# Reshaping a nanobody against ribosome-binding factor A

We start with a 126-residue nanobody that rests mainly through its CDR2 and CDR3 loops on ribosome-binding factor A from an Acidobacteriota bacterium. Every structure and every effect on binding here is computed, not measured.

The target: MVQFRRERLGDQLRVEIADLIQQAVRDPRVGFVTVTEVRMSPDLKHARVYVSILGDEEQTAESFAALQGSRGFLKSQIGHRLKLRYVPQLRFVLDETLDKSARIESLLKETYGEK

The starting nanobody: QVQLVESGGGLVQAGGSLRLSCAVSGRTSSIYAAGWFRQAPGKEREFVATIRWRSGYALYADSVKGRFTISRDTAKNMVFLQMNSLKIEDTALYYCAVAVDPNTKKLLTPAGYAYWGQGTQVTVSS

Predicted starting complex, target first:
């Protein structure tokens, strides 16, 4: 019962946060962000929002920092959309899987595309 | 349900500039990103630049960084590519494209774009 509520809210937040980033976040420093997963704390008061961001390391860092600055706006919009009694605190986390894929591609390029 | 028409191509000397335009019409409310791709004879269509429609955040291929600037006008549904310091290797057919899918992982490839124009030719001479 609690496990299903946690998972259901996480899935719902993933969809809503993705849509809000696409449609409502207008900061030009926030780049191409994909929300890959939302993991809720057991008490439903905190949400880890996993994201991947297109770009090189510097571009990703800039977009991620700007996205962090949008947390208050996103929390407010989530509260309005979902009519939650308590809106969870958002923590953005870069998705290592995307970074690993980009790093593997870079390593293959260096190993086979050089020389 | 989205139509794109490119313009502004032509013949230009190396070191010169051109500005490409793309008029977007139809169901434009779903646009997530707009981009430019190019195709030289005998080569695959390659990514040039893309811009996030709502914010104006842009990404560029390494070969054009610092020389090309993508922009858009959301009120007029226009996409632009300012090309400066043109090189002979920039010679290609340039395509405007629009993405409506928020999955950003494919936006540096043609697969990420649902709607395409017919292209405008840019030829850079020595």

Numbering runs sequentially along each chain, not by an antibody scheme. The target's Phe32 sits at the center, surrounded by the binder's Tyr32, Ala33, Thr50, Arg52, Tyr57, Leu59, Thr104 and Leu107. Binder Tyr57 also lies along the target loop from Pro28 to Gly31, while binder Leu59 and Leu108 cover target Leu54.

## 1. S55I/Y57A

Does S55I/Y57A make the nanobody bind better? Yes, predicted binding goes up. Binder Ser55 touches only target Arg26, whereas Ile55 also reaches Pro28 and Gly31. Ala57 gives up the tyrosine's broad contact, keeping just Gly31. Isoleucine may cover this loop more comfortably, though we cannot separate the changes. This mutant becomes the best design so far.

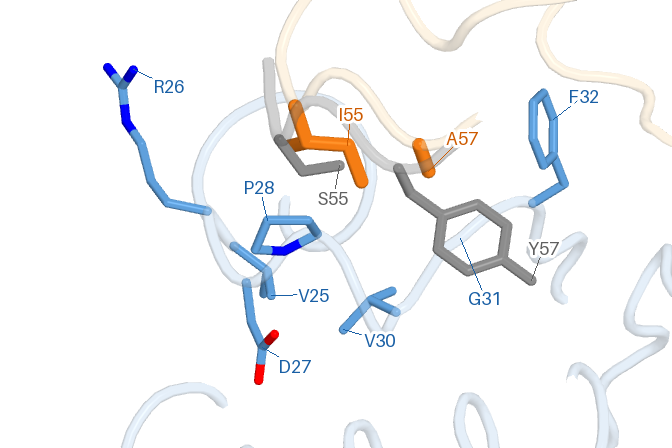
S55I/Y57A beside target Val25 to Phe32, with old side chains gray, new ones orange and target residues blue. These views use one predicted model apiece and draw its polar contacts as dashes; the discussion ignores those that don't recur across predictions.

## 2. R52N/R54G

Does binding survive R52N/R54G intact? No, it is predicted to weaken sharply. Binder Asn52 keeps the arginine's hydrogen-bond partners, target Gln22 and Gly31. But Gly54 loses the hold on target Gln23, and Ile55 leaves target Arg26, which may account for the cost. We keep both arginines.

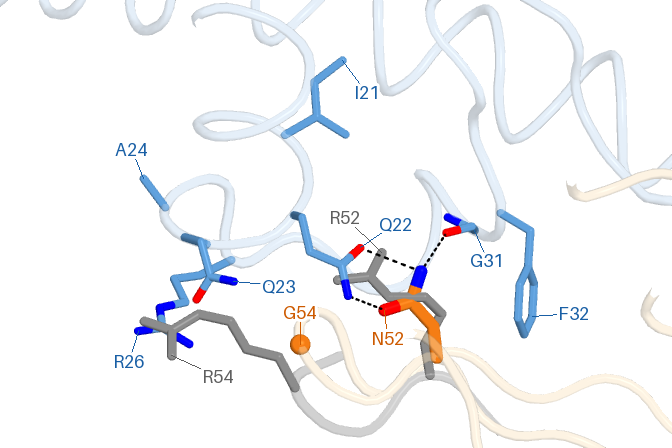
R52N/R54G near target Gln22, Gln23, Arg26, Gly31 and Phe32.

## 3. R52N/A57G

Can you tell me whether R52N/A57G improves affinity? No, computed affinity drops. Binder Asn52 lacks the arginine's hydrogen bond to the target's Gln22 backbone, and Gly57 has no methyl to rest on target Gly31. Either loss could matter, and we set the pair aside.

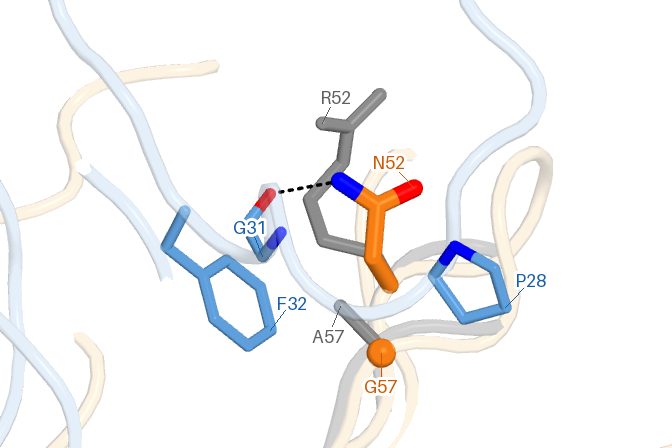
R52N/A57G near target Pro28, Gly31 and Phe32, with the old binder laid onto the new pose.

## 4. Y32F/R52N/I55S

Does Y32F/R52N/I55S tighten binding? No, the mutant is expected to bind worse. Binder Phe32 meets target Gln22 much as the tyrosine does. Asn52, however, makes none of the arginine's hydrogen bonds, and small, polar Ser55 only grazes the loop that isoleucine covers. The CDR2 losses seem the likelier cause.

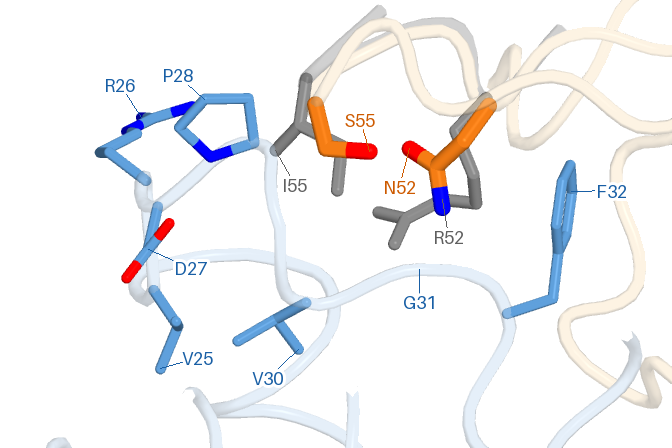
R52N and I55S beside target Val25 to Phe32.

## 5. T104V

Does binding come through T104V intact? Yes, in the prediction it stays about the same. Valine replaces threonine's hydroxyl with a methyl, losing the side-chain hydrogen bond to target Thr34. The backbone bond remains, as does contact with target Phe32, Val33 and Leu54, so the hydroxyl looks dispensable. With no clear gain, we keep Thr104.

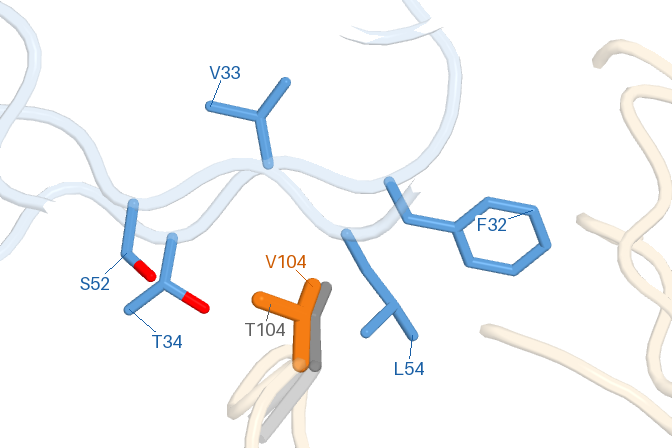
T104V against target Phe32, Val33, Thr34 and Leu54.

## 6. R54N/T104Y

Would you say R54N/T104Y improves affinity? No, modelled affinity falls. Binder Asn54 trades target Gln23 for a hydrogen bond to the Gln22 backbone. Tyr104 reaches target Ser52 but loses Phe32, Val33 and the hydrogen bonds to Thr34. The ring may be too bulky here, although neither change is tested alone.

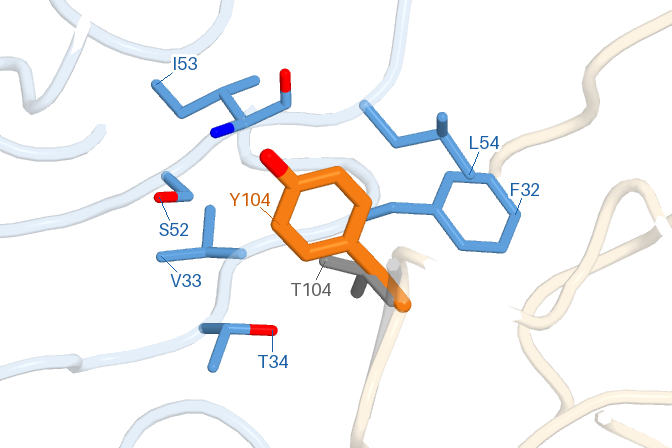
T104Y among target Phe32, Thr34, Ser52 and Leu54.

## 7. Y32F/I55S/T104V

Does Y32F/I55S/T104V make a stronger binder? No, predicted binding is worse. Binder Ser55 hardly reaches target Pro28, and Val104 forms no hydrogen bond to target Thr34. Even the unchanged Arg52 loses its bonds to the target backbone, suggesting that the interface has shifted.

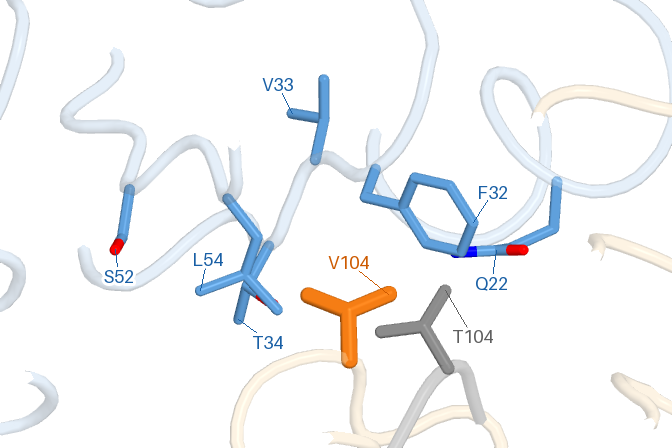
T104V with target Gln22, Phe32, Thr34 and Leu54.

## 8. I55S/A57G/T104V

Does binding withstand I55S/A57G/T104V? No, computed binding weakens greatly. Binder Val104 keeps its packing and its backbone bond to target Thr34, but Ser55 and Gly57 merely brush the loop around target Pro28. Stripping both nonpolar side chains probably leaves that loop poorly covered.

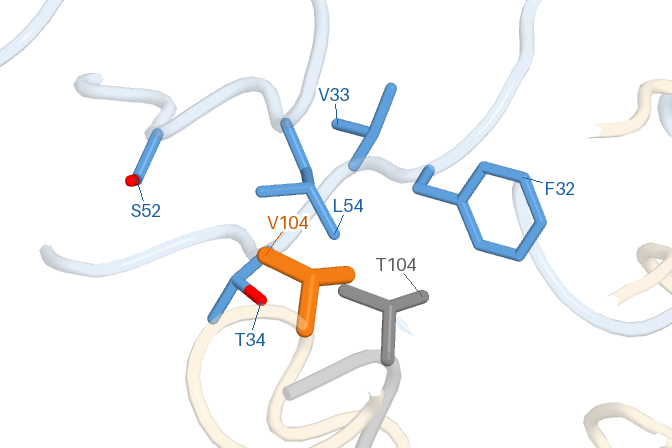
T104V beside target Phe32, Val33, Thr34 and Leu54.

## 9. R54G

Could you tell me whether R54G alone raises affinity? No, predicted affinity drops. Binder Arg54 lies against target Gln23 and hydrogen-bonds to its backbone, while glycine makes no lasting contact. Here those contacts apparently outweigh any repulsion from the nearby target Arg26.

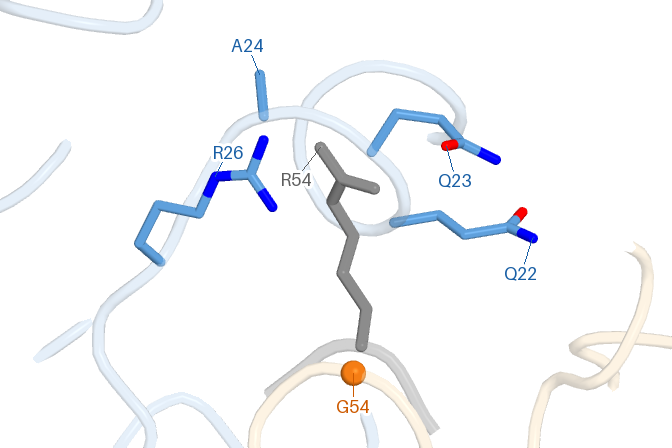
R54G near target Gln22, Gln23, Ala24 and Arg26.

## 10. R54G/I55S

Does R54G/I55S help the nanobody bind? No, it is modelled to bind far worse. The backbone of binder Gly54 finds a hydrogen bond to target Arg26, but the Gln23 contact is gone and Ser55 only skims the loop. The fall exceeds that of R54G alone, which argues for Ile55.

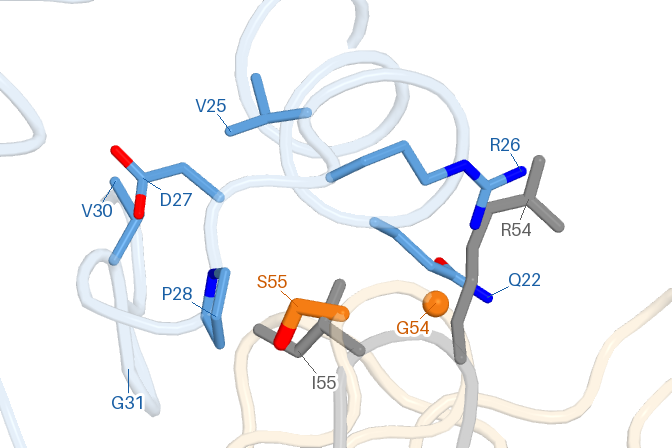
R54G/I55S beside target Gln22, Arg26, Pro28 and Val30.

## 11. T50I/I51F

Does binding survive T50I/I51F intact? No, it is expected to weaken. Binder Ile50 touches target Phe32 as threonine does, position 51 stays marginal, and Thr104 even gains a hydrogen bond to target Ser52. The contacts do not explain this loss.

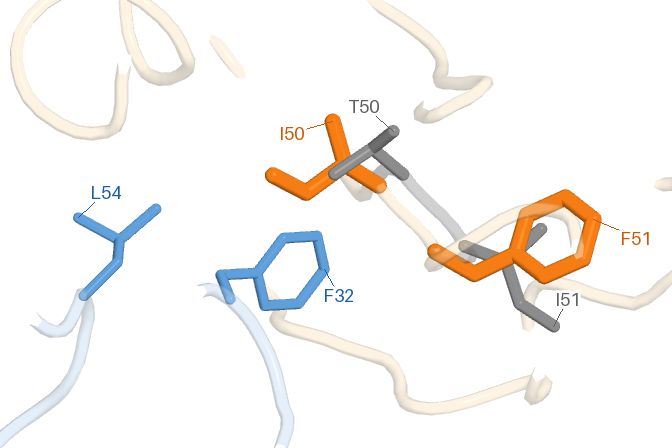
T50I/I51F near target Phe32 and Leu54.

## 12. R52N/R54G/T104V

Can anyone say whether R52N/R54G/T104V improves affinity? Yes, computed affinity improves. Binder Gly54 gives up target Gln23, while Asn52 hydrogen-bonds to target Gln22 and the Gly31 backbone. Val104 adds target Ile53 to its contacts, binder Lys105 bonds to that residue's backbone, and the backbone of binder Tyr32 bonds to Gln22.

Recall that R52N/R54G fares far worse and T104V alone is neutral. Valine therefore helps in this setting, perhaps because a trimmed CDR2 lets CDR3 settle against the target's strands. We carry all three changes forward as the best design so far.

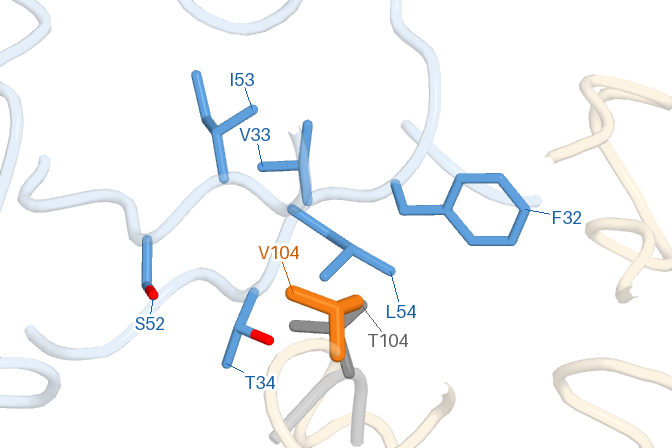
T104V against target Phe32, Val33, Thr34, Ile53 and Leu54.

## 13. A57G

Does A57G make this design bind better? No, predicted binding goes down. Binder Ala57 rests on target Gly31, whereas glycine only grazes Pro28 and Phe32. The methyl probably fills a small space, and may also restrain the binder's loop. Alanine stays.

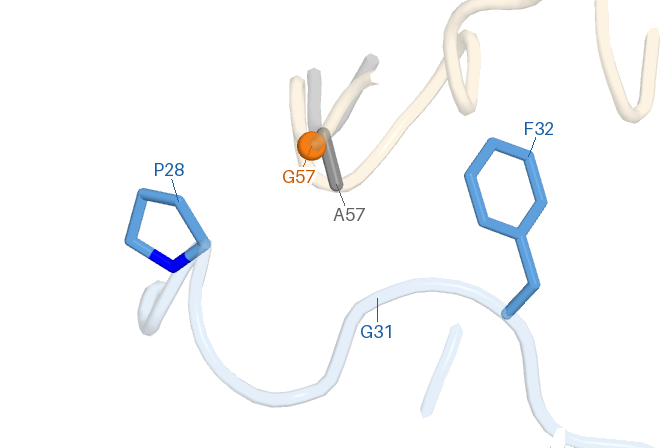
A57G beside target Pro28, Gly31 and Phe32.

## 14. Y32F

Does binding come through Y32F intact? Yes, and it is predicted to improve. The binder's new Phe32 keeps the packing and backbone hydrogen bond with target Gln22, losing the hydroxyl's bond to the target's Val33 backbone. Perhaps that bond does not repay the cost of taking the hydroxyl out of water. This mutant is now the best design so far.

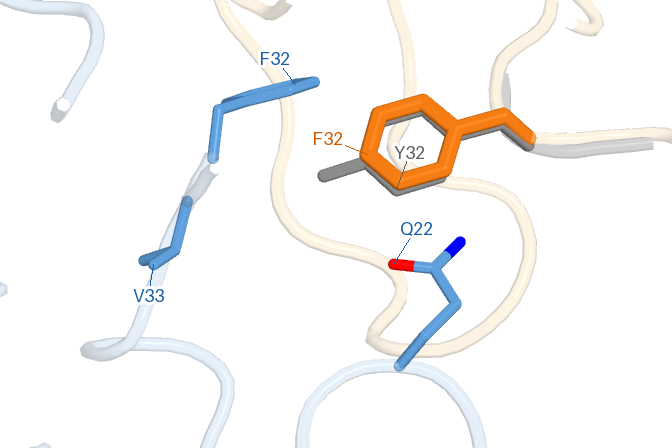
Y32F near target Gln22, Phe32 and Val33.

## 15. A57V

Would you tell me whether A57V improves affinity? No, modelled affinity drops steeply. Binder Val57 touches target Pro28 and Phe32 as well as Gly31, but Ile55 loses target Ile21. The branched side chain may wedge the loops apart, so we keep alanine.

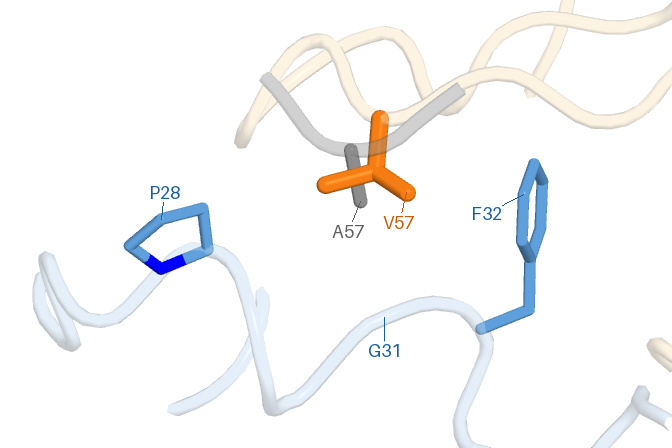
A57V beside target Pro28, Gly31 and Phe32.

## What this target wants

The best design overall carries Y32F/R52N/R54G/S55I/Y57A/T104V. It is predicted to bind far better than the start, with a confidently modelled interface.

Its sequence: QVQLVESGGGLVQAGGSLRLSCAVSGRTSSIFAAGWFRQAPGKEREFVATINWGIGAALYADSVKGRFTISRDTAKNMVFLQMNSLKIEDTALYYCAVAVDPNVKKLLTPAGYAYWGQGTQVTVSS

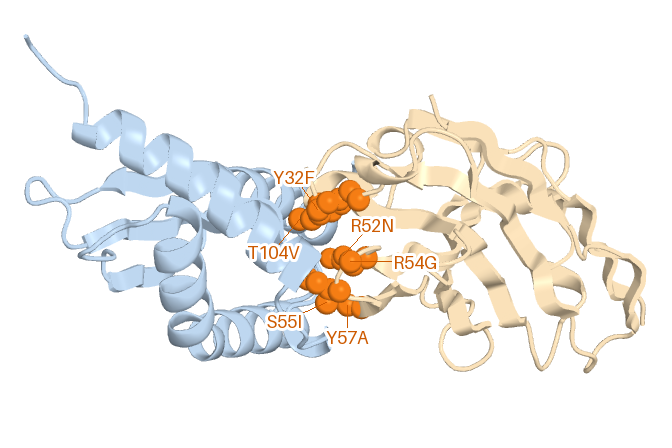
The final complex, with the target pale blue, the binder pale orange and the changed side chains as orange spheres.

The predictions favor a largely nonpolar surface around target Phe32 and Leu54, supplied by binder Thr50, Leu59, Val104, Leu107 and Leu108. Polar links border it: binder Asn52 bonds to target Gln22 and Gly31, the backbones of binder Pro102 and Val104 bond to target Thr34, and binder Lys105 forms a salt bridge with target Asp99.

On the binder, they favor phenylalanine at 32, hydrophobic isoleucine at 55 and a single methyl at 57. Asn52, Gly54 and Val104 are favored as a set, and without the other two, position 54 does better as arginine. They disfavor serine at 55, glycine or valine at 57, the T50I/I51F pair and, less certainly, a bulky ring at 104.